# A nanobody against a ubiquitin-like domain-containing protein from Eimeriorina

The target, possibly a single domain of the full protein: MATDSSSGLSLPPKNGELREKEDAALQGDDLRLTVTLADREPVQIEVKSSTEVGYVKLLLAERLGVEAWRLRLFYHNDGKEVTLIDPMSLCDFKGIRPPTAELQAQVL

The starting binder, a nanobody (VHH) of 116 residues: QLQLVESGGGLVQAGGSLRLSCTASGSVSEFGWFRQGPGKEREFVAYIFIGFEETYYADSVKGRFTISRDNAKNTLYLQMNSLKSEDTAVYYCAATPIKPGSRLVWGKGTRVTVSS

Predicted structure:
Amino acid sequence: MATDSSSGLSLPPKNGELREKEDAALQGDDLRLTVTLADREPVQIEVKSSTEVGYVKLLLAERLGVEAWRLRLFYHNDGKEVTLIDPMSLCDFKGIRPPTAELQAQVL
Amino acid sequence: QLQLVESGGGLVQAGGSLRLSCTASGSVSEFGWFRQGPGKEREFVAYIFIGFEETYYADSVKGRFTISRDNAKNTLYLQMNSLKSEDTAVYYCAATPIKPGSRLVWGKGTRVTVSS
């Protein structure tokens, strides 16, 4: 487990993705996100495939100068729009896989 | 720090219904339910983006479960109908506070047992 609870998160029961598959699997692989916004240049964010969406929003929010709770992240998979939700890891979503993925963001 | 309190769990026969509640101590931007069954990984159930008025459901519960909220009470509900033994789990509420630098918070969970 990361050196205690994740900062800012309650301690949920251990995720099955944390089973003894590998300690390396806990961190995931390097993943570069390209996040497109309607009114700004795309933002590049380097994370791990196991990174939680809520943390991605915090990183993006700092780059954009907005509060993370104002951000909605989404992407298109097989022609369908899929919204990323804070509690999930990036790798929980189909088509979001190393080494790169494209996301869109909307600011309230 | 935001506090989340779940309630409404219990024992119910297959085919029955339960309503879970989760009350937040403050305003949130996202609110939802996850569950963890015996020997299983935690899985997504239902979620709402309050500012965007969007709801999202796991395929396994679509048509049977309905998420709703009462903004005045900062309370999220999960109406669970046509319950199956596979729905047996501890149900967890999760939410993101509307505060600078805030991170996701989890509740302690409420147990739902569906008997055959």
């Amino acid at each position: 487990m990361a050196t205690d609870s994740s900062s800012g998160l309650s301690l949920p029961p251990k995720n099955g993705e944390l089973r003894e598959k590998e300690d390396a699997a806990l961190q995931g692989d390097d993943l570069r996100l390209t996040v497109t916004l309607a009114d700004r240049e795309p933002v590049q964010i380097e994370v791990k495939s196991s990174t939680e969406v809520g943390y991605v929003k915090l990183l993006l929010a700092e780059r954009l100068g907005v509060e993370a709770w104002r951000l909605r992240l989404f992407y298109h998979n097989d022609g369908k729009e899929v919204t990323l939700i804070d509690p999930m890891s990036l790798c929980d979503f189909k088509g979001i896989r190393p080494p790169t993925a494209e996301l869109q963001a909307q600011v309230l | 720090q935001l506090q989340l309190v779940e309630s409404g769990g219990g024992l119910v026969q297959a085919g029955g219904s339960l309503r879970l509640s989760c009350t937040a101590s403050g305003s949130v931007s996202e609110f939802g339910w996850f569950r963890q069954g015996p020997g299983k990984e935690r899985e997504f159930v239902a979620y709402i983006f309050i500012g965007f008025e969007e709801t999202y459901y796991a395929d396994s519960v679509k048509g049977r479960f309905t998420i709703s909220r009462d903004n005045a009470k900062n309370t999220l509900y999960l109406q669970m109908n046509s319950l199956k033994s596979e729905d047996t789990a501890v149900y967890y509420c999760a939410a993101t506070p509307i505060k600078p630098g805030s991170r996701l918070v989890w509740g302690k969970g409420t147990r739902v047992t569906v008997s055959s």

The site on this Eimeriorina protein combines loops, helices and strands. A target loop presents Ile85, Asp86, Pro87 and Met88, an acidic residue among nonpolar ones. Helical segments supply Lys57, Trp69 and their neighbors, while strands supply Arg72, Thr83 and Gln106, with Leu108 just beyond.

Both chains are numbered sequentially, so binder positions do not follow an antibody numbering scheme. All structures and binding effects described here are computed predictions, not measurements. Each mutant is made from, and compared with, the best design so far, called the parent.

## Around the target's Trp69 and Ile85

Does I98F make the binder bind the target better? No, it is predicted to bind worse. The binder's Ile98 rests against the target's Trp69, a branched aliphatic group on a flat aromatic face. Phenylalanine is also nonpolar, but longer and more rigid, so shape may be the problem. The mutant cannot be placed reliably on the target, which leaves that explanation unconfirmed.

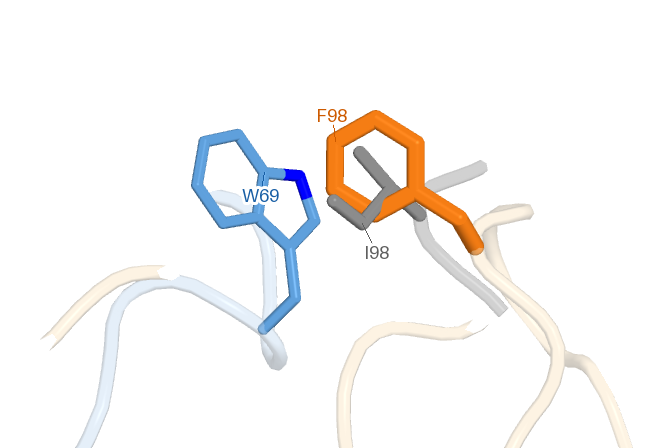
I98F beside the target's Trp69, with the old side chain in gray, the new one in orange and the target in blue. Each close-up shows one of several predicted models, with close polar atoms joined by dashes; the text goes by what most predictions agree on, which may be fewer bonds.

Which direction does binding move with Y47L? Downward, according to the prediction. The binder's Tyr47 lies against the target's Ile85 and Pro87, and aromatic rings often pair well with proline. Leucine may be too small to cover that surface, although the mutant's position is too uncertain to show what Leu47 touches.

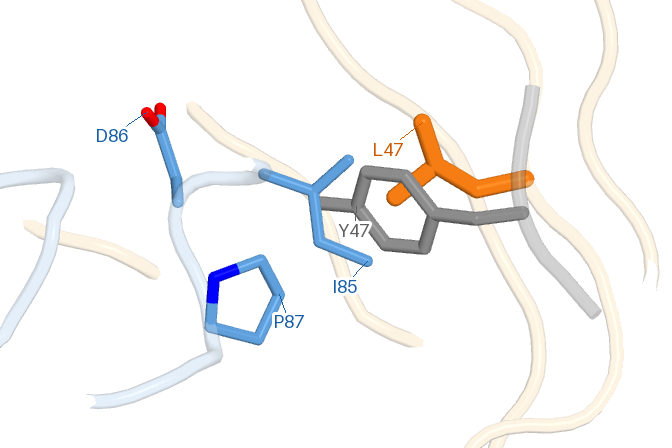
Y47L with the target's Ile85, Asp86 and Pro87.

With F49H, is binding tightened or loosened? Seemingly neither, as modelled. The binder's Phe49 sits against the target's Thr83 and Ile85. With histidine the binder shifts, and the new ring only grazes the target's Lys57, Leu71 and Arg72. Since the old contacts can go at no clear cost, they may bring little net benefit. The parent keeps Phe49.

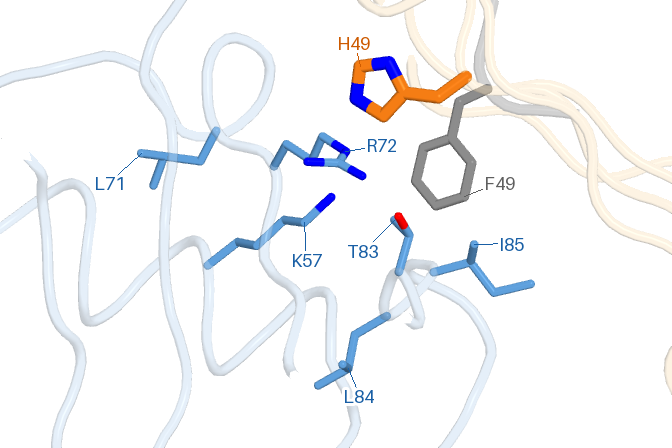
F49H among the target's Lys57, Leu71, Arg72, Thr83 and Ile85.

## From the target's Leu58 helix to Thr83 and Pro87

Should the S102Y mutant be considered a downgrade from the parent? No, it is a predicted upgrade. The binder's Ser102 hardly reaches the target's Leu58. In an adjusted pose, Tyr102 lies against the target's Gly54, Leu58 and Asp86 and forms a hydrogen bond with Glu52. Glycine has no side chain and can leave room on a helix for a flat ring, so the gain plausibly comes from covering surface that serine left bare. S102Y is carried forward.

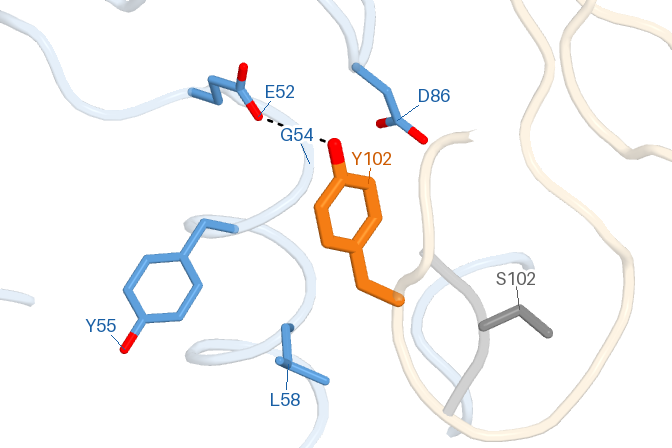
S102Y near the target's Glu52, Gly54, Leu58 and Asp86, with the old binder laid onto the new pose.

Does F49R improve binding? No, predicted binding is far worse. The binder's Phe49, which meets the target's Thr83 and Ile85, gives way to a long, positively charged side chain, and no dependable pose emerges. Repulsion from the target's nearby Lys57 and Arg72 is a reasonable guess, as is the cost of partly burying a charge.

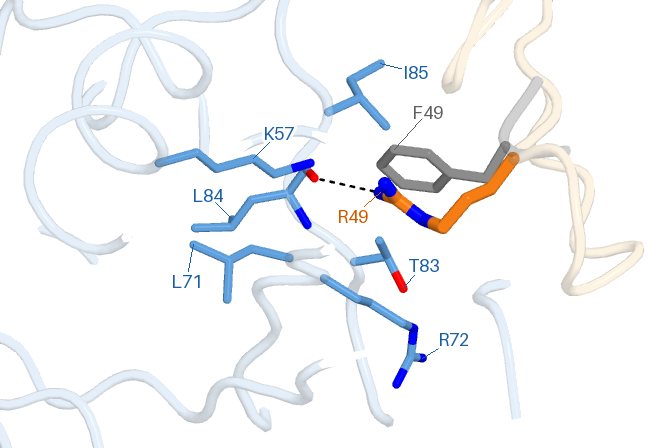
F49R with the target's Lys57, Arg72, Thr83 and Ile85.

Which way does binding move with Y102L? Downward, as computed. The binder's Tyr102 covers the target's Gly54, Leu58 and Asp86 and hydrogen-bonds to Glu52, whereas Leu102 finds no lasting contact and the binder moves. Hydrophobic character alone does not appear to replace the reach, flat ring and hydroxyl of tyrosine.

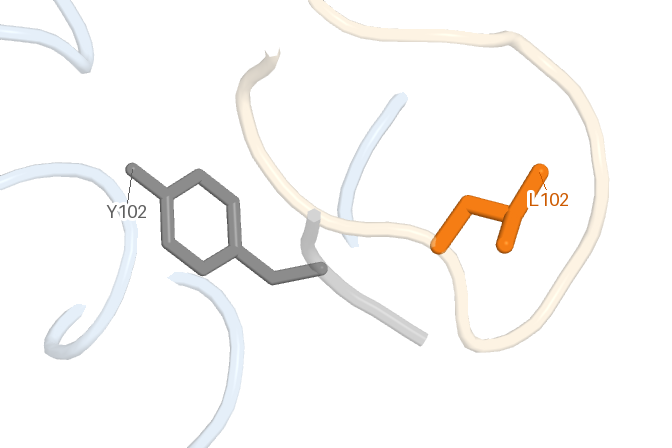
Y102L with the old binder laid onto the new pose.

Does P97E+L104T tighten or loosen binding? It tightens it, by the look of the prediction. The binder's Pro97 only brushes the target's Trp69, and Glu97 has no stable partner. Thr104 sits against the target's Pro87, just as Leu104 did.

The new contacts appear elsewhere as the binder resettles: its Thr96 presses against the target's Asp86, and its Tyr102 reaches the target's Lys57 and Ala68. The benefit may therefore be indirect, perhaps through a change in loop shape. Neither edit can be credited alone, and both are carried forward.

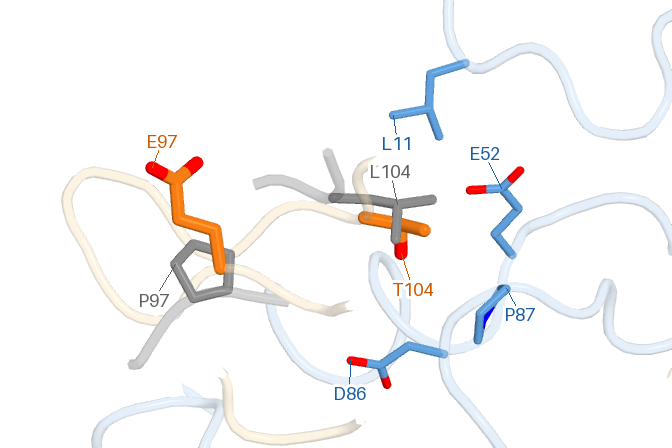
P97E+L104T with the target's Leu11, Glu52, Asp86 and Pro87.

## The target's strands at Arg72 and Gln106

Is the F52L mutant a downgrade from the parent? Yes, it is predicted to be. The binder's Phe52 spans the target's Arg72, Gln106 and Leu108, while Leu52 keeps Arg72 and Leu108 but misses Gln106. The pose changes too: the binder's Phe49 trades the target's Ile85 for Leu108, and the binder's Ser29 leaves the target's Trp69. A broad ring probably suits this patch because it can lie along the flat ends of arginine and glutamine side chains.

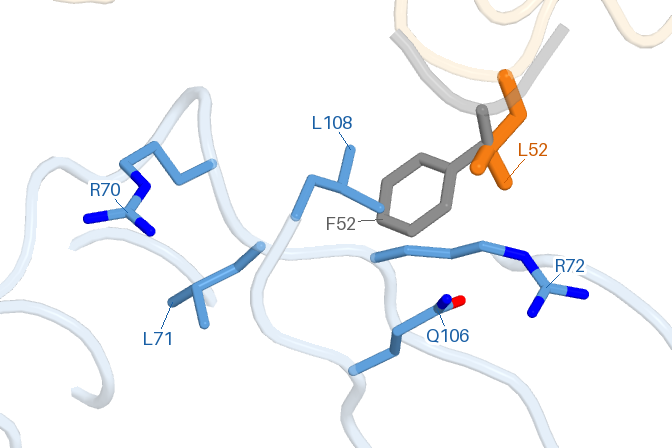
F52L facing the target's Arg72, Gln106 and Leu108.

Does F49V+F52Y make the binder hold the target better? No, it is expected to bind worse. In a shifted pose, the binder's Tyr52 retains the ring's contacts with the target's Arg72, Gln106 and Leu108 and adds a hydrogen bond to Gln106. Val49 loses the contacts that Phe49 made with the target's Thr83 and Ile85 and finds no steady replacement. The short valine is a possible culprit, but the edits are not separated. An added hydrogen bond does not guarantee a better design.

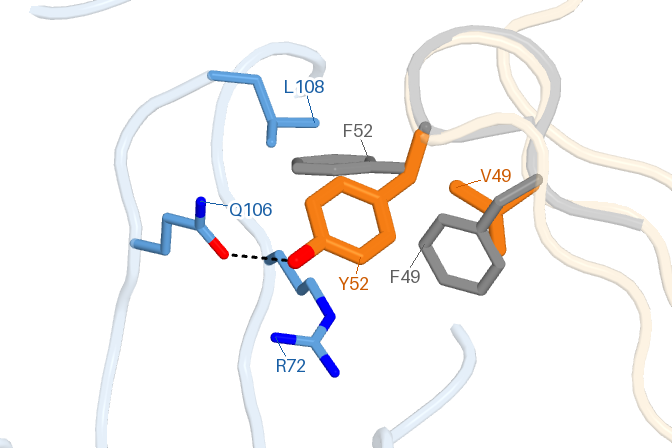
F49V+F52Y with the target's Arg72, Gln106 and Leu108, the old binder laid onto the new pose.

In which direction does F52I move binding? Downward, in the model. The binder shifts, and its Ile52 touches only the target's Leu108, giving up Arg72 and Gln106. Like leucine, isoleucine preserves the nonpolar character of Phe52 but covers less of the patch, which strengthens the case for a ring here.

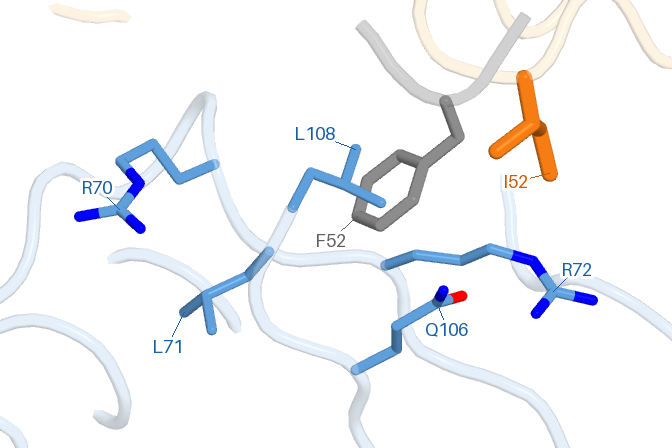
F52I beside the target's Arg70, Arg72, Gln106 and Leu108.

## The target's Pro87 and the charged residues of the site

With T104I, is binding tightened or loosened? Apparently neither, since the prediction stays about level. The binder's Thr104 touches the target's Pro87, and Ile104 touches Asp86 as well. As the pose adjusts, the binder's Phe34 also meets the target's Ile85. The added contacts bring no clear advantage, so the parent keeps threonine.

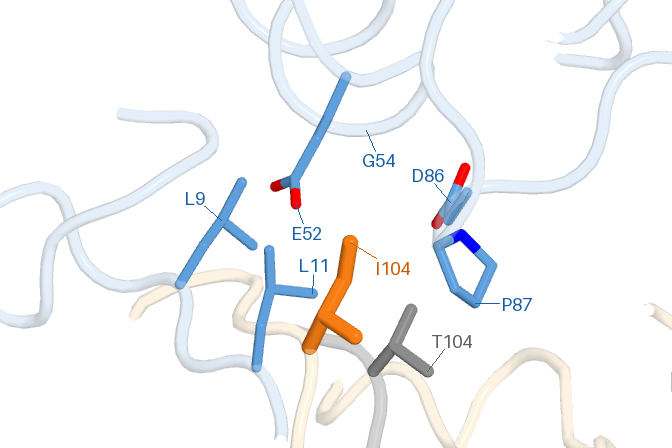
T104I near the target's Glu52, Gly54, Asp86 and Pro87.

Should E30Y count as a downgrade? Yes, and the predicted drop is large. The binder's Glu30 forms a salt bridge with the target's Lys57 and a hydrogen bond to the backbone of Asp86, despite lying close to that residue's negative charge. Tyr30 exchanges these for contact with the target's Ile85 and Pro87.

The binder also moves. Its Phe44 gains the target's Met88, but its Ser29, Tyr47 and Phe49 lose the target's Trp69, Pro87 and Ile85, respectively. Glu30 seems to be a polar anchor that helps position the rest of the interface.

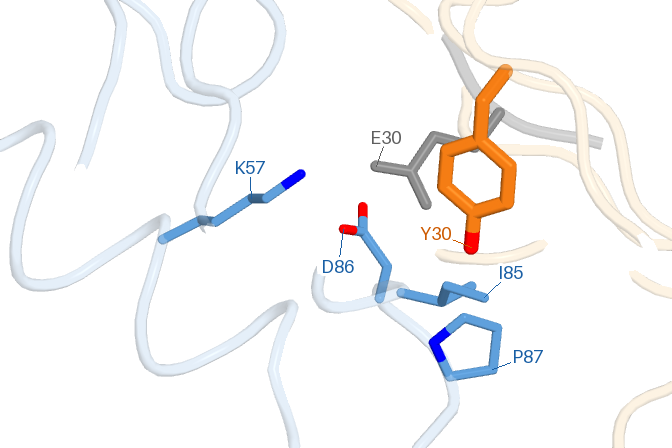
E30Y with the target's Lys57, Ile85, Asp86 and Pro87.

Does E54R make binding better? No, predicted binding stays about the same. The binder's Glu54 forms a salt bridge with the target's Arg72, whereas Arg54 lies against that residue despite their like charges. The pose shifts, and the binder's Phe52 picks up the target's Arg70. Arginines can stack on each other, so the new packing may offset the lost attraction, or this salt bridge may simply be worth little. Glu54 stays in the parent.

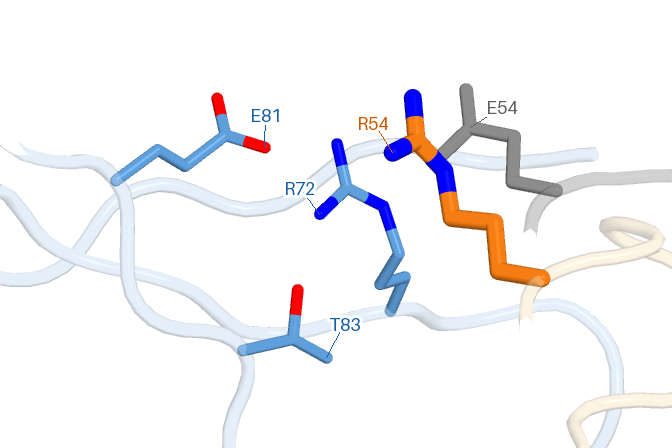
E54R beside the target's Arg72, Glu81 and Thr83.

Where does binding go with Y102F? Steeply downward, as predicted. In the current parent, the binder's Tyr102 nestles among the target's Gly54, Lys57, Leu58, Ala68, Trp69 and Asp86, and its hydrogen bond now goes to Asp86. Phe102 keeps most of that packing, but the hydrogen bond and the Trp69 contact disappear as the pose changes. The side chains differ only by a hydroxyl, so that group appears to matter greatly, probably by fastening the ring to Asp86.

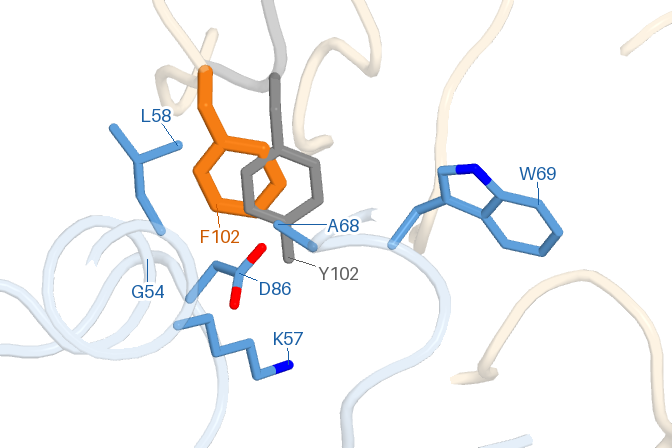
Y102F among the target's Gly54, Lys57, Leu58, Ala68, Trp69 and Asp86.

## Between the target's Leu108, Arg72 and Asp86

Is binding tighter or looser with F52T+V105Y? Looser, by the look of the model. The binder's Thr52 holds none of the contacts that Phe52 made with the target's Arg72, Gln106 and Leu108. Binder position 105 makes no consistent contact as either valine or tyrosine. Losing the ring is the likelier cause, given F52L and F52I, although an effect of V105Y cannot be excluded.

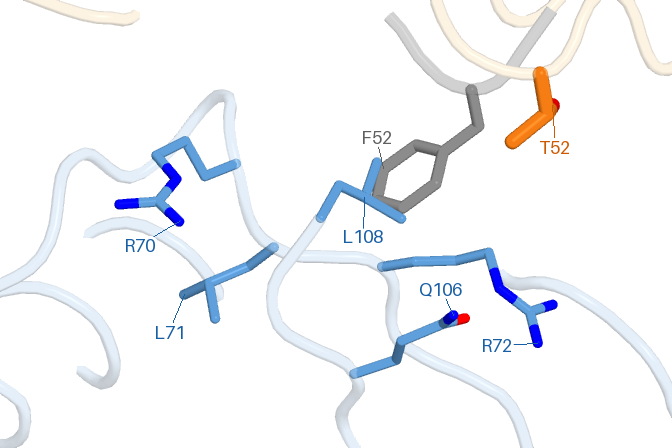
F52T with the target's Arg70, Arg72, Gln106 and Leu108.

Is the F49L mutant a step down from the parent? No, it is a large predicted step up. The binder's Phe49 lies on the target's Thr83 and Ile85, whereas Leu49 settles against Arg72. The binder's Phe52 also gains contact with the target's Arg70.

These modest changes do not fully explain the size of the gain. Leucine may fit the space more comfortably than a rigid ring while keeping it nonpolar. The same substitution is unfavorable at binder position 52, a reminder that the value of a side chain depends on its surroundings. F49L is carried forward.

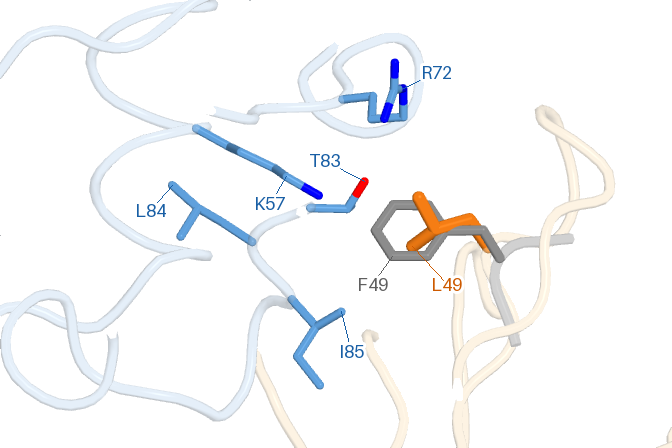
F49L among the target's Lys57, Arg72, Thr83, Leu84 and Ile85.

Does G51I+T104I help the binder bind? No, computed binding is worse. The binder's Gly51 only skims the target's Leu108, while Ile51 meets both Leu108 and Trp69. In the shifted pose, the binder's Ile104 adds the target's Glu52 and Asp86 to the Pro87 contact that threonine made. These gains do not explain the decline. Because T104I alone was about neutral in an earlier parent, suspicion falls on G51I, which may restrict a backbone that needs the flexibility of glycine.

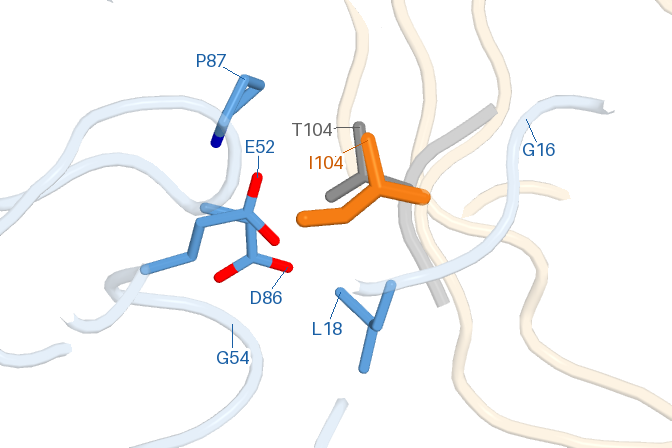
T104I near the target's Glu52, Asp86 and Pro87, with the old binder laid onto the new pose.

Which direction does binding take with L49I+R103Y? Downward, the prediction says. The binder's Leu49 rests on the target's Arg72, but Ile49 makes only glancing contact with Arg72, Thr83 and Leu84. Binder position 103 has no stable partner before or after. The pose moves, bringing the binder's Phe34 against the target's Ile85. Isoleucine, like valine, branches close to the backbone and may fit position 49 poorly, though neither is tested there alone.

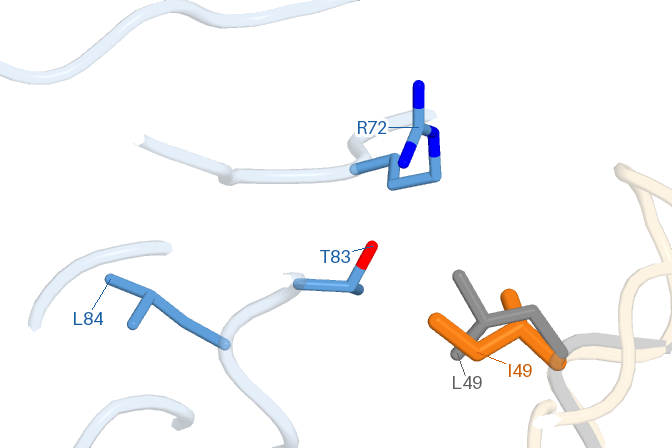
L49I beside the target's Arg72, Thr83 and Leu84, with the old binder laid onto the new pose.

With L49Q+Y102L, is binding tightened or loosened? Greatly loosened, as modelled. The binder shifts, and its Gln49 exchanges leucine's contact with the target's Arg72 for a hydrogen bond to the backbone of Leu84. The binder's Leu102 still meets the target's Gly54, Lys57, Leu58 and Ala68, but loses Trp69 and Asp86, including the hydrogen bond. Y102L was already unfavorable alone and probably contributes here, while the share due to L49Q is unknown.

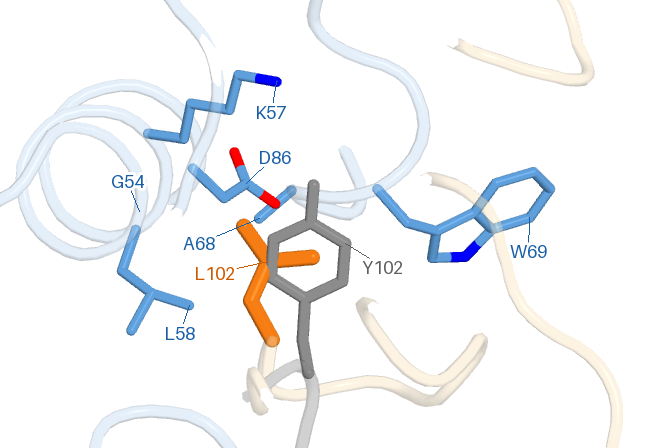
Y102L with the target's Gly54, Lys57, Leu58, Ala68, Trp69 and Asp86, the old binder laid onto the new pose.

## The whole interface

The best design of the series carries F49L+P97E+S102Y+L104T. It is predicted to bind far better than the starting binder, and its interface is modelled with confidence.

Its sequence: QLQLVESGGGLVQAGGSLRLSCTASGSVSEFGWFRQGPGKEREFVAYILIGFEETYYADSVKGRFTISRDNAKNTLYLQMNSLKSEDTAVYYCAATEIKPGYRTVWGKGTRVTVSS

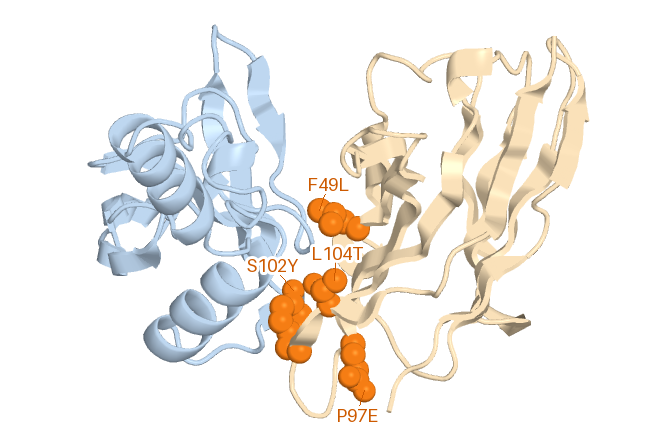
The final complex, with the target in pale blue, the binder in pale orange and the side chains that differ from the start as orange spheres.

The predictions favor a binder that meets the target's Asp86 and Lys57 with well-placed polar groups. The binder's Glu30 pairs with Lys57 and bonds to the Asp86 backbone, while its Thr96 and Tyr102 also hydrogen-bond to Asp86. Position 102 does best with tyrosine, which offers both a hydroxyl and a ring for the helical surface. The binder's Glu97 and Thr104 are favored as a pair.

On the target's strands, the predictions favor leucine at binder position 49, against Arg72, and phenylalanine at 52, reaching from Arg70 and Arg72 to Gln106 and Leu108. They also favor keeping the binder's Tyr47 over the target's Ile85 and Pro87, and its Ile98 on the target's Trp69. Binder position 54 is more forgiving and accepts a charge reversal.

The changes to avoid most, on these predictions, are arginine at binder position 49, tyrosine in place of Glu30 and loss of the Tyr102 hydroxyl. Nonaromatic side chains at 52, leucine at 47 and phenylalanine at 98 are also disfavored, and Gly51 is probably best left alone.